# Tuning a nanobody against an ADF-H domain

A leucine on one of the target's helices offers a greasy foothold, with a proline, a glutamate and a methionine close by. This is our site on an ADF-H domain-containing protein from Bilateria, and our binder is a nanobody. Every structure here is computed, and every outcome comes from comparing predictions, with nothing measured.

Target: MSGNVNICEITDEVKQLLKDFRFRKVKDTAALILKVDREKQQIILDEQLDDTSIESLQENLPSHQPRFVVLSYKQEHKDGRISYPLCFIFLTPQDSHPELQLMYAGSKLALQKEADLSRAYEIRELDDFTEEWLLGKLGN

Starting nanobody: QVQLQESGGGLVQAGGSLRLSCAASGNSKYLKLIGWYRQAPGKEREFVAAILVNGETLYADSVKGRFTISRDNAKNTVYLQMNSLKPEDTAVYYCASGLGRYWGQGTQVTVSS

Predicted complex (target, then binder):
């Protein structure tokens, strides 16, 4: 194996955003959309969404390029409990440029470790990113 | 800023093997990810395989299990081991870097039935 060579740097800005997001106390659905800056080979913020929905989040994601999504999802359980699971979602559309797919894939573990999230999911088509899909991953 | 040179193409019988090499030089920023593409006559260029400097790989479904991409970072050389070759693998094979910014001249692979 090659030495410890990082493909993309996680900027200090993104590190702080991930920390703030993990300790967020607002009772809503919120997300950070992160992308690779190809020229700088850095992971940077694409968009931050507060008080949003899975439908709106889907509308803010590209159909033909990868993205990372850090999601706090307001989950209303059948027994009336409300929780806010934190999810790390890797959107990697099959028709995105193969080298971009690989660059994102090679950055996933480092970013997931920085986000400190254990719920990690991969989705291969934007159209499959729905609230029903997410609830299936989370369970009841 | 980047030079890519393919070698190893040729004529081979179906079921045979070939190993392609891509010797790369230049700005290392654009050499962290190197890929192989191929183009058959009358068809669009298609992705075959790619490899990151850390060794992580991606393959097209059509070659998965038959082709292996590898790299020697000390030599800046990427290899494509092609096994169980089929006539459908006949194409000019190109190596590329910089997300399609730099391309080699191509090497012909011909698989006879």
């Amino acid at each position: 194996m090659s030495g410890n060579v990082n493909i993309c740097e996680i900027t200090d800005e993104v590190k702080q955003l991930l920390k703030d997001f993990r300790f967020r106390k607002v009772k809503d659905t919120a997300a950070l959309i992160l992308k690779v800056d190809r020229e700088k080979q850095q992971i940077i913020l694409d968009e931050q969404l507060d008080d949003t929905s899975i439908e709106s989040l889907q509308e803010n994601l590209p159909s033909h390029q990868p993205r990372f999504v850090v999601l706090s999802y307001k989950q209303e359980h059948k027994d009336g409990r409300i929780s806010y699971p934190l999810c790390f979602i890797f959107l990697t559309p099959q028709d995105s440029h193969p080298e971009l797919q690989l660059m994102y894939a090679g950055s996933k573990l480092a970013l997931q470790k920085e986000a400190d999230l254990s719920r990690a999911y991969e989705i291969r088509e934007l159209d499959d990113f729905t609230e029903e899909w997410l609830l299936g991953k989370l369970g009841n | 800023q980047v030079q890519l040179q393919e070698s190893g193409g040729g004529l081979v019988q179906a079921g045979g093997s070939l190993r392609l090499s891509c010797a790369a030089s230049g700005n290392s920023k654009y050499l962290k990810l190197i890929g192989w593409y191929r183009q058959a006559p009358g068809k669009e260029r298609e992705f075959v395989a790619a490899i990151l400097v850390n060794g992580e790989t991606l393959y097209a479904d059509s070659v998965k299990g038959r082709f292996t991409i590898s790299r020697d970072n000390a030599k800046n050389t990427v290899y494509l081991q092609m096994n169980s070759l089929k006539p459908e693998d006949t194409a000019v094979y190109y190596c590329a870097s910089g997300l399609g910014r730099y391309w080699g001249q191509g090497t012909q692979v011909t698989v006879s039935s």

Numbering runs sequentially along each chain, with no antibody scheme. Each round edits the reference, meaning the best design so far. Edits always refer to the binder, whose binding loops are CDR1, CDR2 and CDR3.

## Round 1: A50V+V53H

Problem: How does A50V+V53H alter the way the binder recognises the target?

Solution: Predicted recognition worsens sharply. In the reference's CDR2, A50 grazes target L102 and V53 rests on target V5. The variant has no reliable pose. Extra bulk or histidine's polarity may disturb these nonpolar contacts, but we cannot separate the edits.

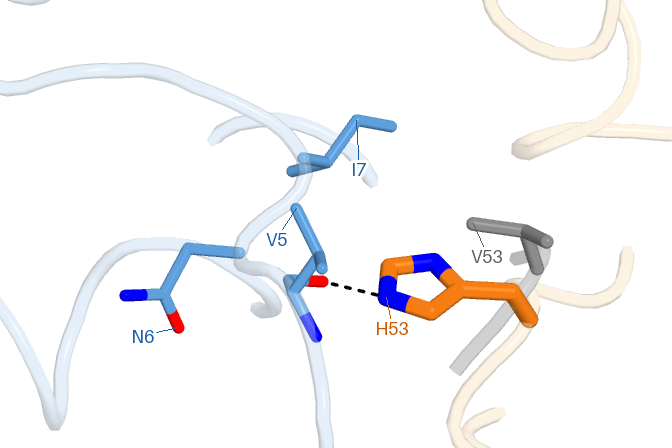
V53H beside target V5, N6 and I7, with the old side chain gray, the new one orange and target residues blue. The close-ups each come from a single predicted structure, whose polar contacts are dashed; the description keeps to bonds found in a majority of the models.

## Round 2: K29R+L52E+T57V

Problem: If we make K29R+L52E+T57V, do we lose affinity?

Solution: Yes, predicted affinity falls steeply. K29 in CDR1 makes a backbone hydrogen bond with target Q41. In CDR2, L52 lies against target I7 and L102, while T57 brushes that same leucine. The variant cannot be placed confidently. A charge facing greasy side chains makes L52E a plausible, unproven culprit.

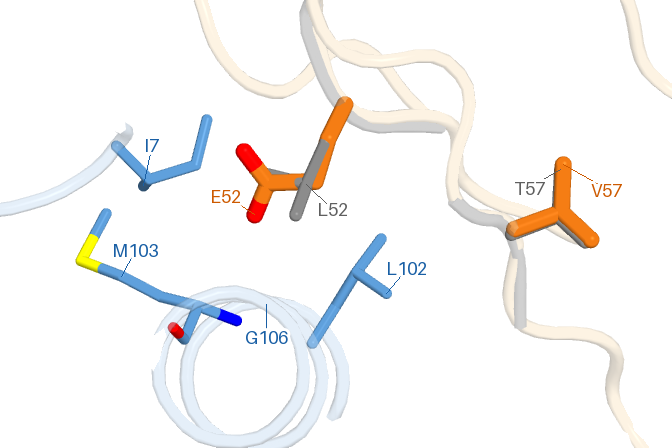
L52E and T57V overlaid on the earlier pose, with target I7, L102, M103 and G106.

## Round 3: L58Q+L99F

Problem: What happens to binding if we go with L58Q+L99F?

Solution: It improves in the model, and this becomes the reference. In CDR2, Q58 keeps leucine's packing against target P98 and L102, and its amide adds a hydrogen bond to target Q101. In CDR3, F99 meets target R38, E99 and M103 as leucine did, but with a broader surface. Either edit could be helping.

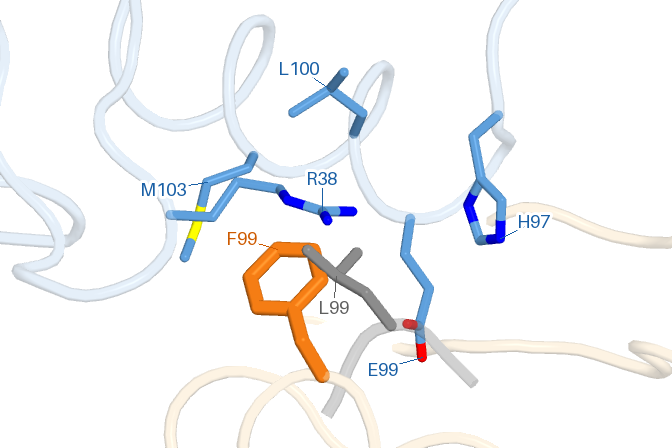
L99F among target R38, E99, L100 and M103.

## Round 4: E56M

Problem: Does E56M strengthen the binding of the binder to the target?

Solution: Yes, predicted binding strengthens greatly, and we carry E56M forward. The CDR2 glutamate hydrogen-bonds to the backbone of target G106, whereas methionine lies across target A105 and G106. Such small residues leave the helix surface accessible, which probably suits a flexible nonpolar chain better than a charge. Binder K32 also gains a hydrogen bond to the backbone of target I7.

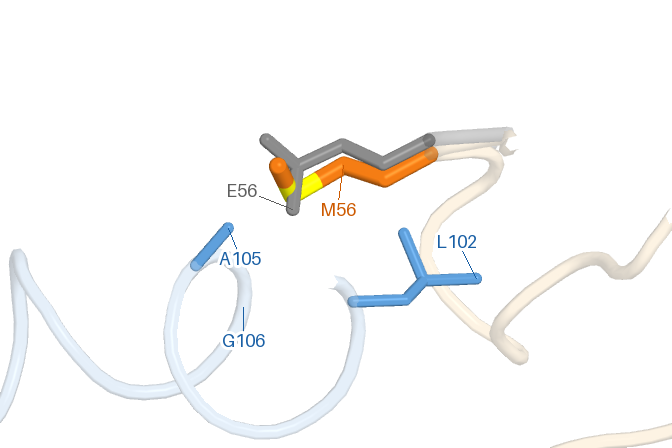
E56M next to target L102, A105 and G106.

## Round 5: Y30A+V53L+F99K

Problem: How does Y30A+V53L+F99K change recognition?

Solution: Modelled recognition becomes much worse. Y30 in CDR1 only skims target Q41, V53 sits on target V5, and F99 covers target R38, E99 and M103. No convincing complex emerges after the edits. Trading a ring for a positive charge near the target's arginine may hurt, though the other edits could too.

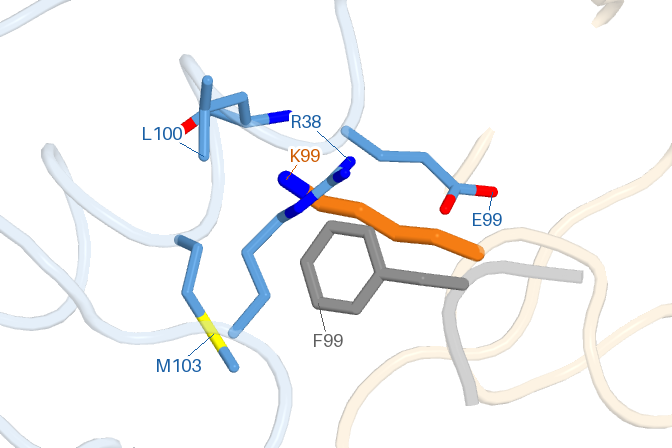
F99K overlaid on the earlier pose, with target R38, E99, L100 and M103.

## Round 6: Y30F+I51L+N54G

Problem: Does Y30F+I51L+N54G cost us affinity?

Solution: Yes, the predicted loss is large. All the original residues make only glancing contact: Y30 with target Q41 and, in CDR2, I51 with target L102 and N54 with target I7 and G106. Yet the variant's pose is uncertain. The contacts do not explain this; perhaps the loop changes shape.

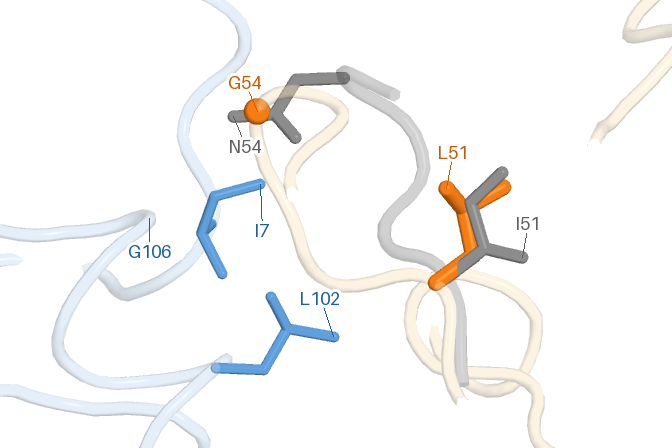
N54G and I51L overlaid on the earlier pose, with target I7, L102 and G106.

## Round 7: G98A

Problem: What happens to binding with G98A?

Solution: Nothing really; predicted binding is roughly unchanged, so the reference stays. Neither glycine nor alanine at this CDR3 position touches the target steadily, although binder F99 picks up target L100. The added methyl group seems simply tolerated.

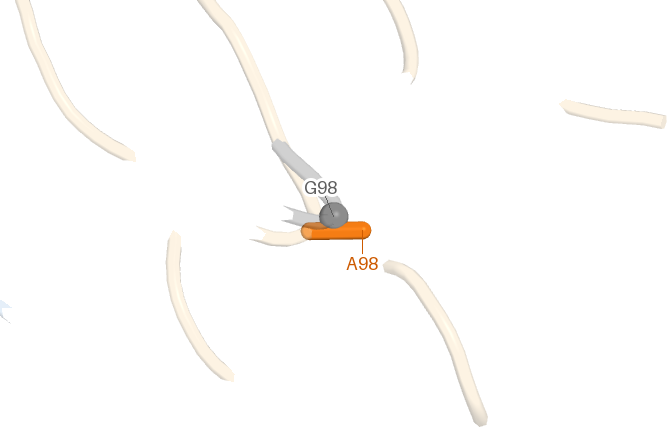
G98A, with no target residue near enough to draw.

## Round 8: Q58V

Problem: Does Q58V strengthen binding?

Solution: No, modelled binding stays about the same, and we keep Q58. Glutamine in this reference contacts target P98 and hydrogen-bonds to target Q101. Valine gives up the bond and packs against target P98 and L102. The bond therefore looks dispensable, perhaps because nonpolar contact compensates.

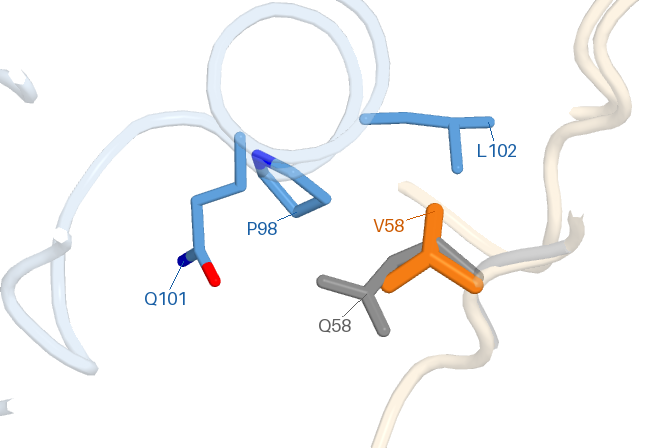
Q58V beside target P98, Q101 and L102.

## Round 9: L52W+N54F

Problem: How does L52W+N54F alter recognition?

Solution: Predicted recognition deteriorates badly. L52 nestles against target I7 and L102, while N54 lightly touches target I7 and G106. With large rings at both positions, the model finds no trustworthy arrangement. Crowding is a reasonable guess, since a nonpolar side chain still has to fit.

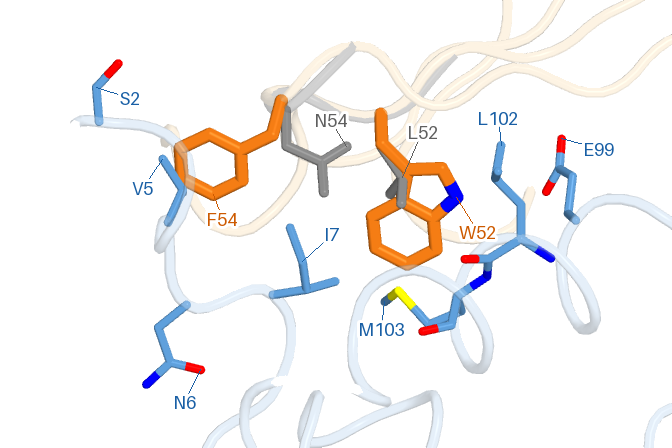
L52W and N54F overlaid on the earlier pose, with target residues including V5, I7, L102 and M103.

## Round 10: L52V+Q58L

Problem: If we make L52V+Q58L, do we lose affinity?

Solution: Yes, expected affinity drops heavily, and the pose becomes unreliable. The edits shorten the side chain touching target I7 and L102 and remove the amide that bonds to target Q101. Because the starting design docks with L58, suspicion falls more on L52V, which may not reach its partners.

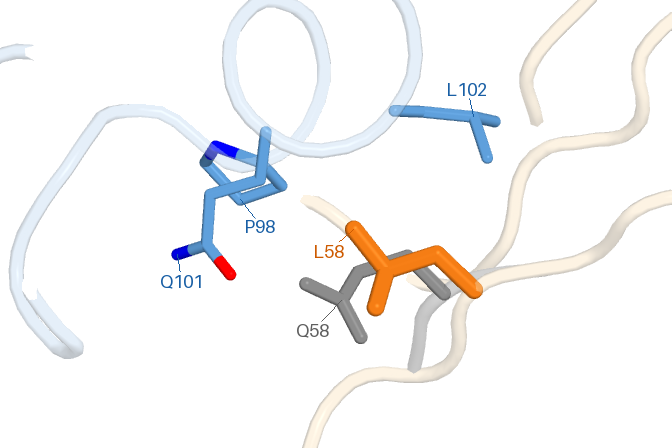
Q58L near target P98, Q101 and L102.

## Round 11: T57V+G98A+R101E

Problem: What happens to binding if we go with T57V+G98A+R101E?

Solution: Predicted binding improves, giving a new reference. V57 grazes target L102 just as threonine did. In CDR3, R101E gives up a salt bridge to target E39 and makes no steady contact. A98 now forms a backbone hydrogen bond with target R38 and leans on target E99. Binder F99 leaves that glutamate and gains target I7, C8 and Q41.

G98A alone changed little in round 7, so the combination may let CDR3 settle differently. No single edit can take the credit.

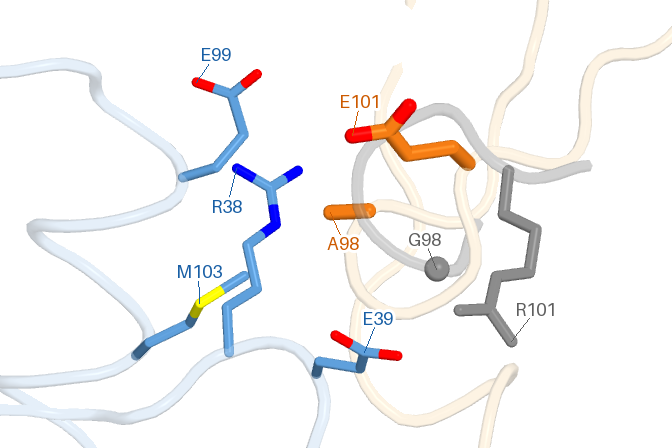
G98A and R101E with target R38, E39, E99 and M103.

## Round 12: L52K

Problem: Does L52K strengthen binding?

Solution: No, predicted binding gets far weaker, with no dependable pose. This time position 52 changes alone, losing the leucine that touches target I7 and L102. Together with the glutamate, tryptophan and valine variants, this suggests the spot needs both leucine's nonpolar character and its size.

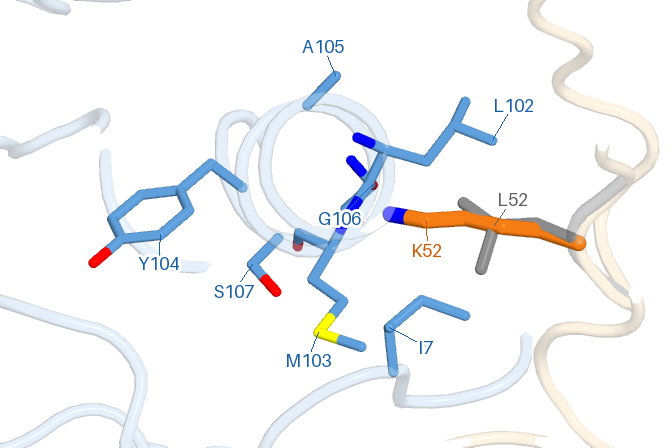
L52K overlaid on the earlier pose, with target residues including I7, L102, M103 and G106.

## Round 13: K29H+M56H+E101W

Problem: How does K29H+M56H+E101W affect recognition?

Solution: Computed recognition is much poorer, and the variant's placement is doubtful. In the reference, K29 packs against target Q41 besides making its backbone bond, M56 covers target A105 and G106, and E101 has no steady partner. Rigid rings may not reproduce the fit of flexible chains, but the cause is unresolved.

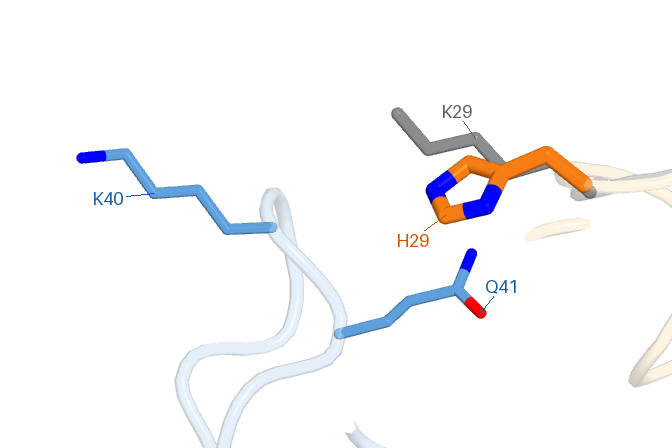
K29H beside target K40 and Q41.

## Round 14: L33A+A98R+F99L

Problem: Do we lose affinity with L33A+A98R+F99L?

Solution: Yes, modelled affinity falls a long way. L33 in CDR1 packs against target E99, L102 and M103, whereas alanine only brushes the glutamate and methionine. R98 turns from target R38 and E99 to target E39. L99 gains target E99 and L100 but loses I7, C8 and Q41.

Binder K32 also loses its hydrogen bonds to target I7 and Q41, and framework Y37 stops packing against target E99. The interface seems to loosen broadly.

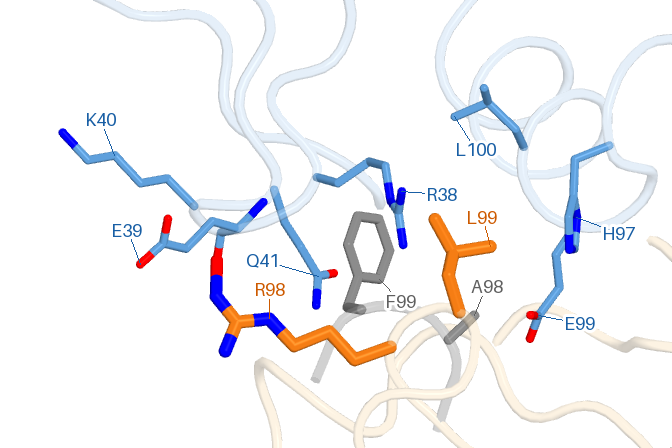
F99L and A98R, with the old binder overlaid on the new pose, near target R38, E39, Q41 and E99.

## Round 15: K29R+L33D+A98L

Problem: What does K29R+L33D+A98L do to binding?

Solution: It gets much weaker in the prediction, leaving no credible pose. Aspartate replaces the leucine touching target E99, L102 and M103, putting an acid near another acid and a greasy patch. That looks unfavorable, though enlarging K29 by target Q41 or A98 by target R38 could also matter.

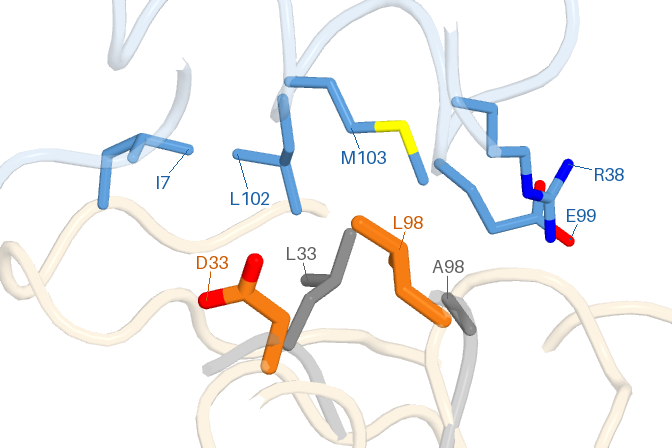
A98L and L33D overlaid on the earlier pose, with target I7, R38, E99, L102 and M103.

## Round 16: Y30W+F99R

Problem: Does Y30W+F99R strengthen binding?

Solution: No, predicted binding weakens greatly. The light contact at position 30 shifts from target Q41 to E39. R99 abandons phenylalanine's partners, target I7, C8, R38, Q41 and M103, for E39 alone. Binder K32 loses its hydrogen bonds, and A98 its packing against target E99. Charge probably suits the ring's niche poorly, though F99R is not tested alone.

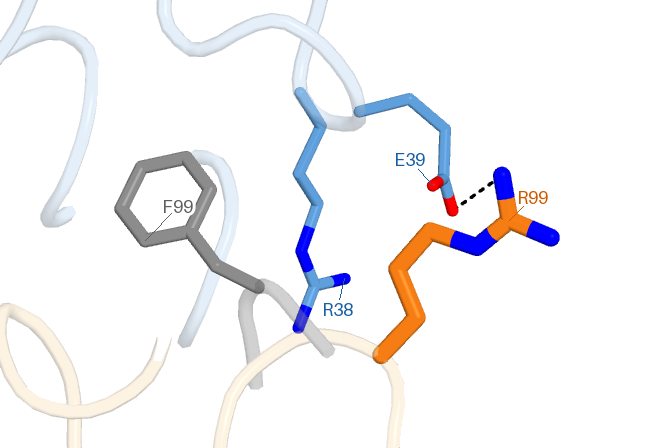
F99R, with the old binder overlaid on the new pose, near target R38 and E39.

## Round 17: F99Y

Problem: How does F99Y alter recognition?

Solution: Predicted recognition worsens sharply. Tyrosine keeps target R38, Q41 and M103 and even hydrogen-bonds to Q41. However, it loses target I7 and C8, and binder A98 slips off target E99. Accommodating the hydroxyl may shift the ring, at a cost the new bond does not repay.

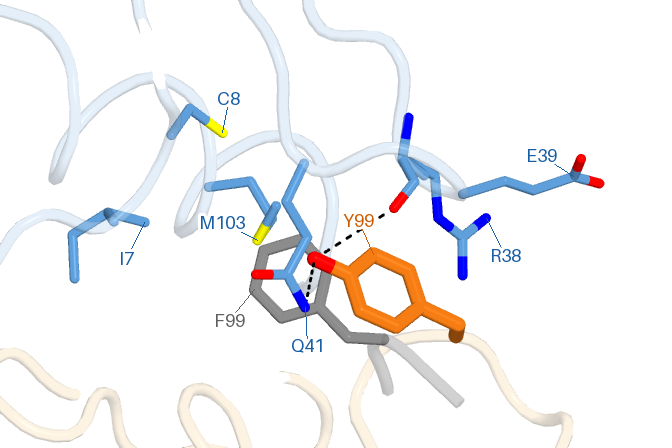
F99Y among target I7, C8, R38, Q41 and M103.

## Round 18: F99L

Problem: If we make F99L, do we lose affinity?

Solution: Yes, predicted affinity falls, though less than with tyrosine. Leucine holds target R38 and M103 and picks up target E99, but misses I7, C8 and Q41. It appears to have suitable chemistry without the ring's reach.

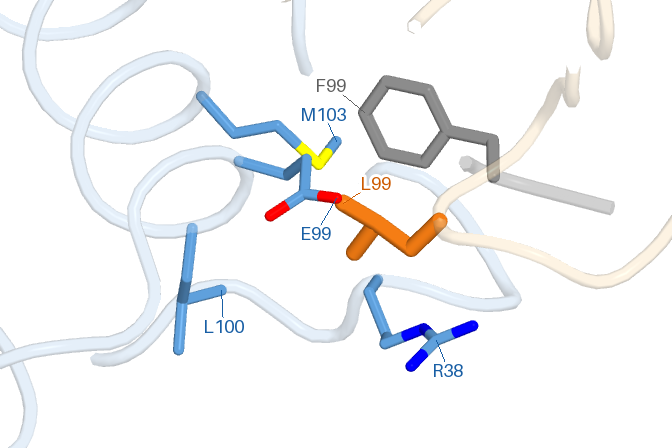
F99L, with the old binder overlaid on the new pose, near target R38, E99, L100 and M103.

## What this target wants

The best design comes from round 11 and carries E56M+T57V+L58Q+G98A+L99F+R101E. It has a confidently modelled interface and is predicted to bind far better than the start.

Final nanobody: QVQLQESGGGLVQAGGSLRLSCAASGNSKYLKLIGWYRQAPGKEREFVAAILVNGMVQYADSVKGRFTISRDNAKNTVYLQMNSLKPEDTAVYYCASAFGEYWGQGTQVTVSS

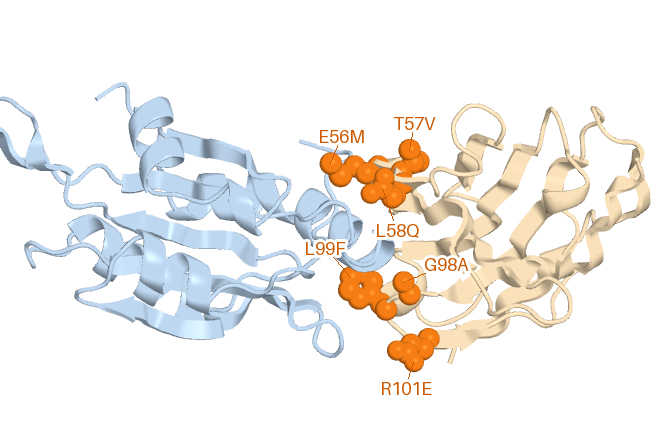
The final complex, with the target pale blue, the binder pale orange and side chains that differ from the start as orange spheres.

The predictions favor well-fitted nonpolar side chains around the target's helix. Binder L33 and L52 meet target L102, M56 covers target A105 and G106, and F99 spans target I7, C8, R38, Q41 and M103. Single edits support the choices at 52, 56 and 99; the case for L33, and for a small A98, rests on combined edits.

Around this core, binder V53 touches target V5, and framework F47 and Y37 meet target P98 and E99 respectively. Binder K29 and K32 supply hydrogen bonds around target Q41, N6 and I7. Position 58 accepts glutamine or valine.

The predictions argue against charge at binder positions 33, 52, 56 and 99, against resizing L52, and against shrinking F99 or giving it a hydroxyl. At this site, they do not reward trading good packing for an extra hydrogen bond.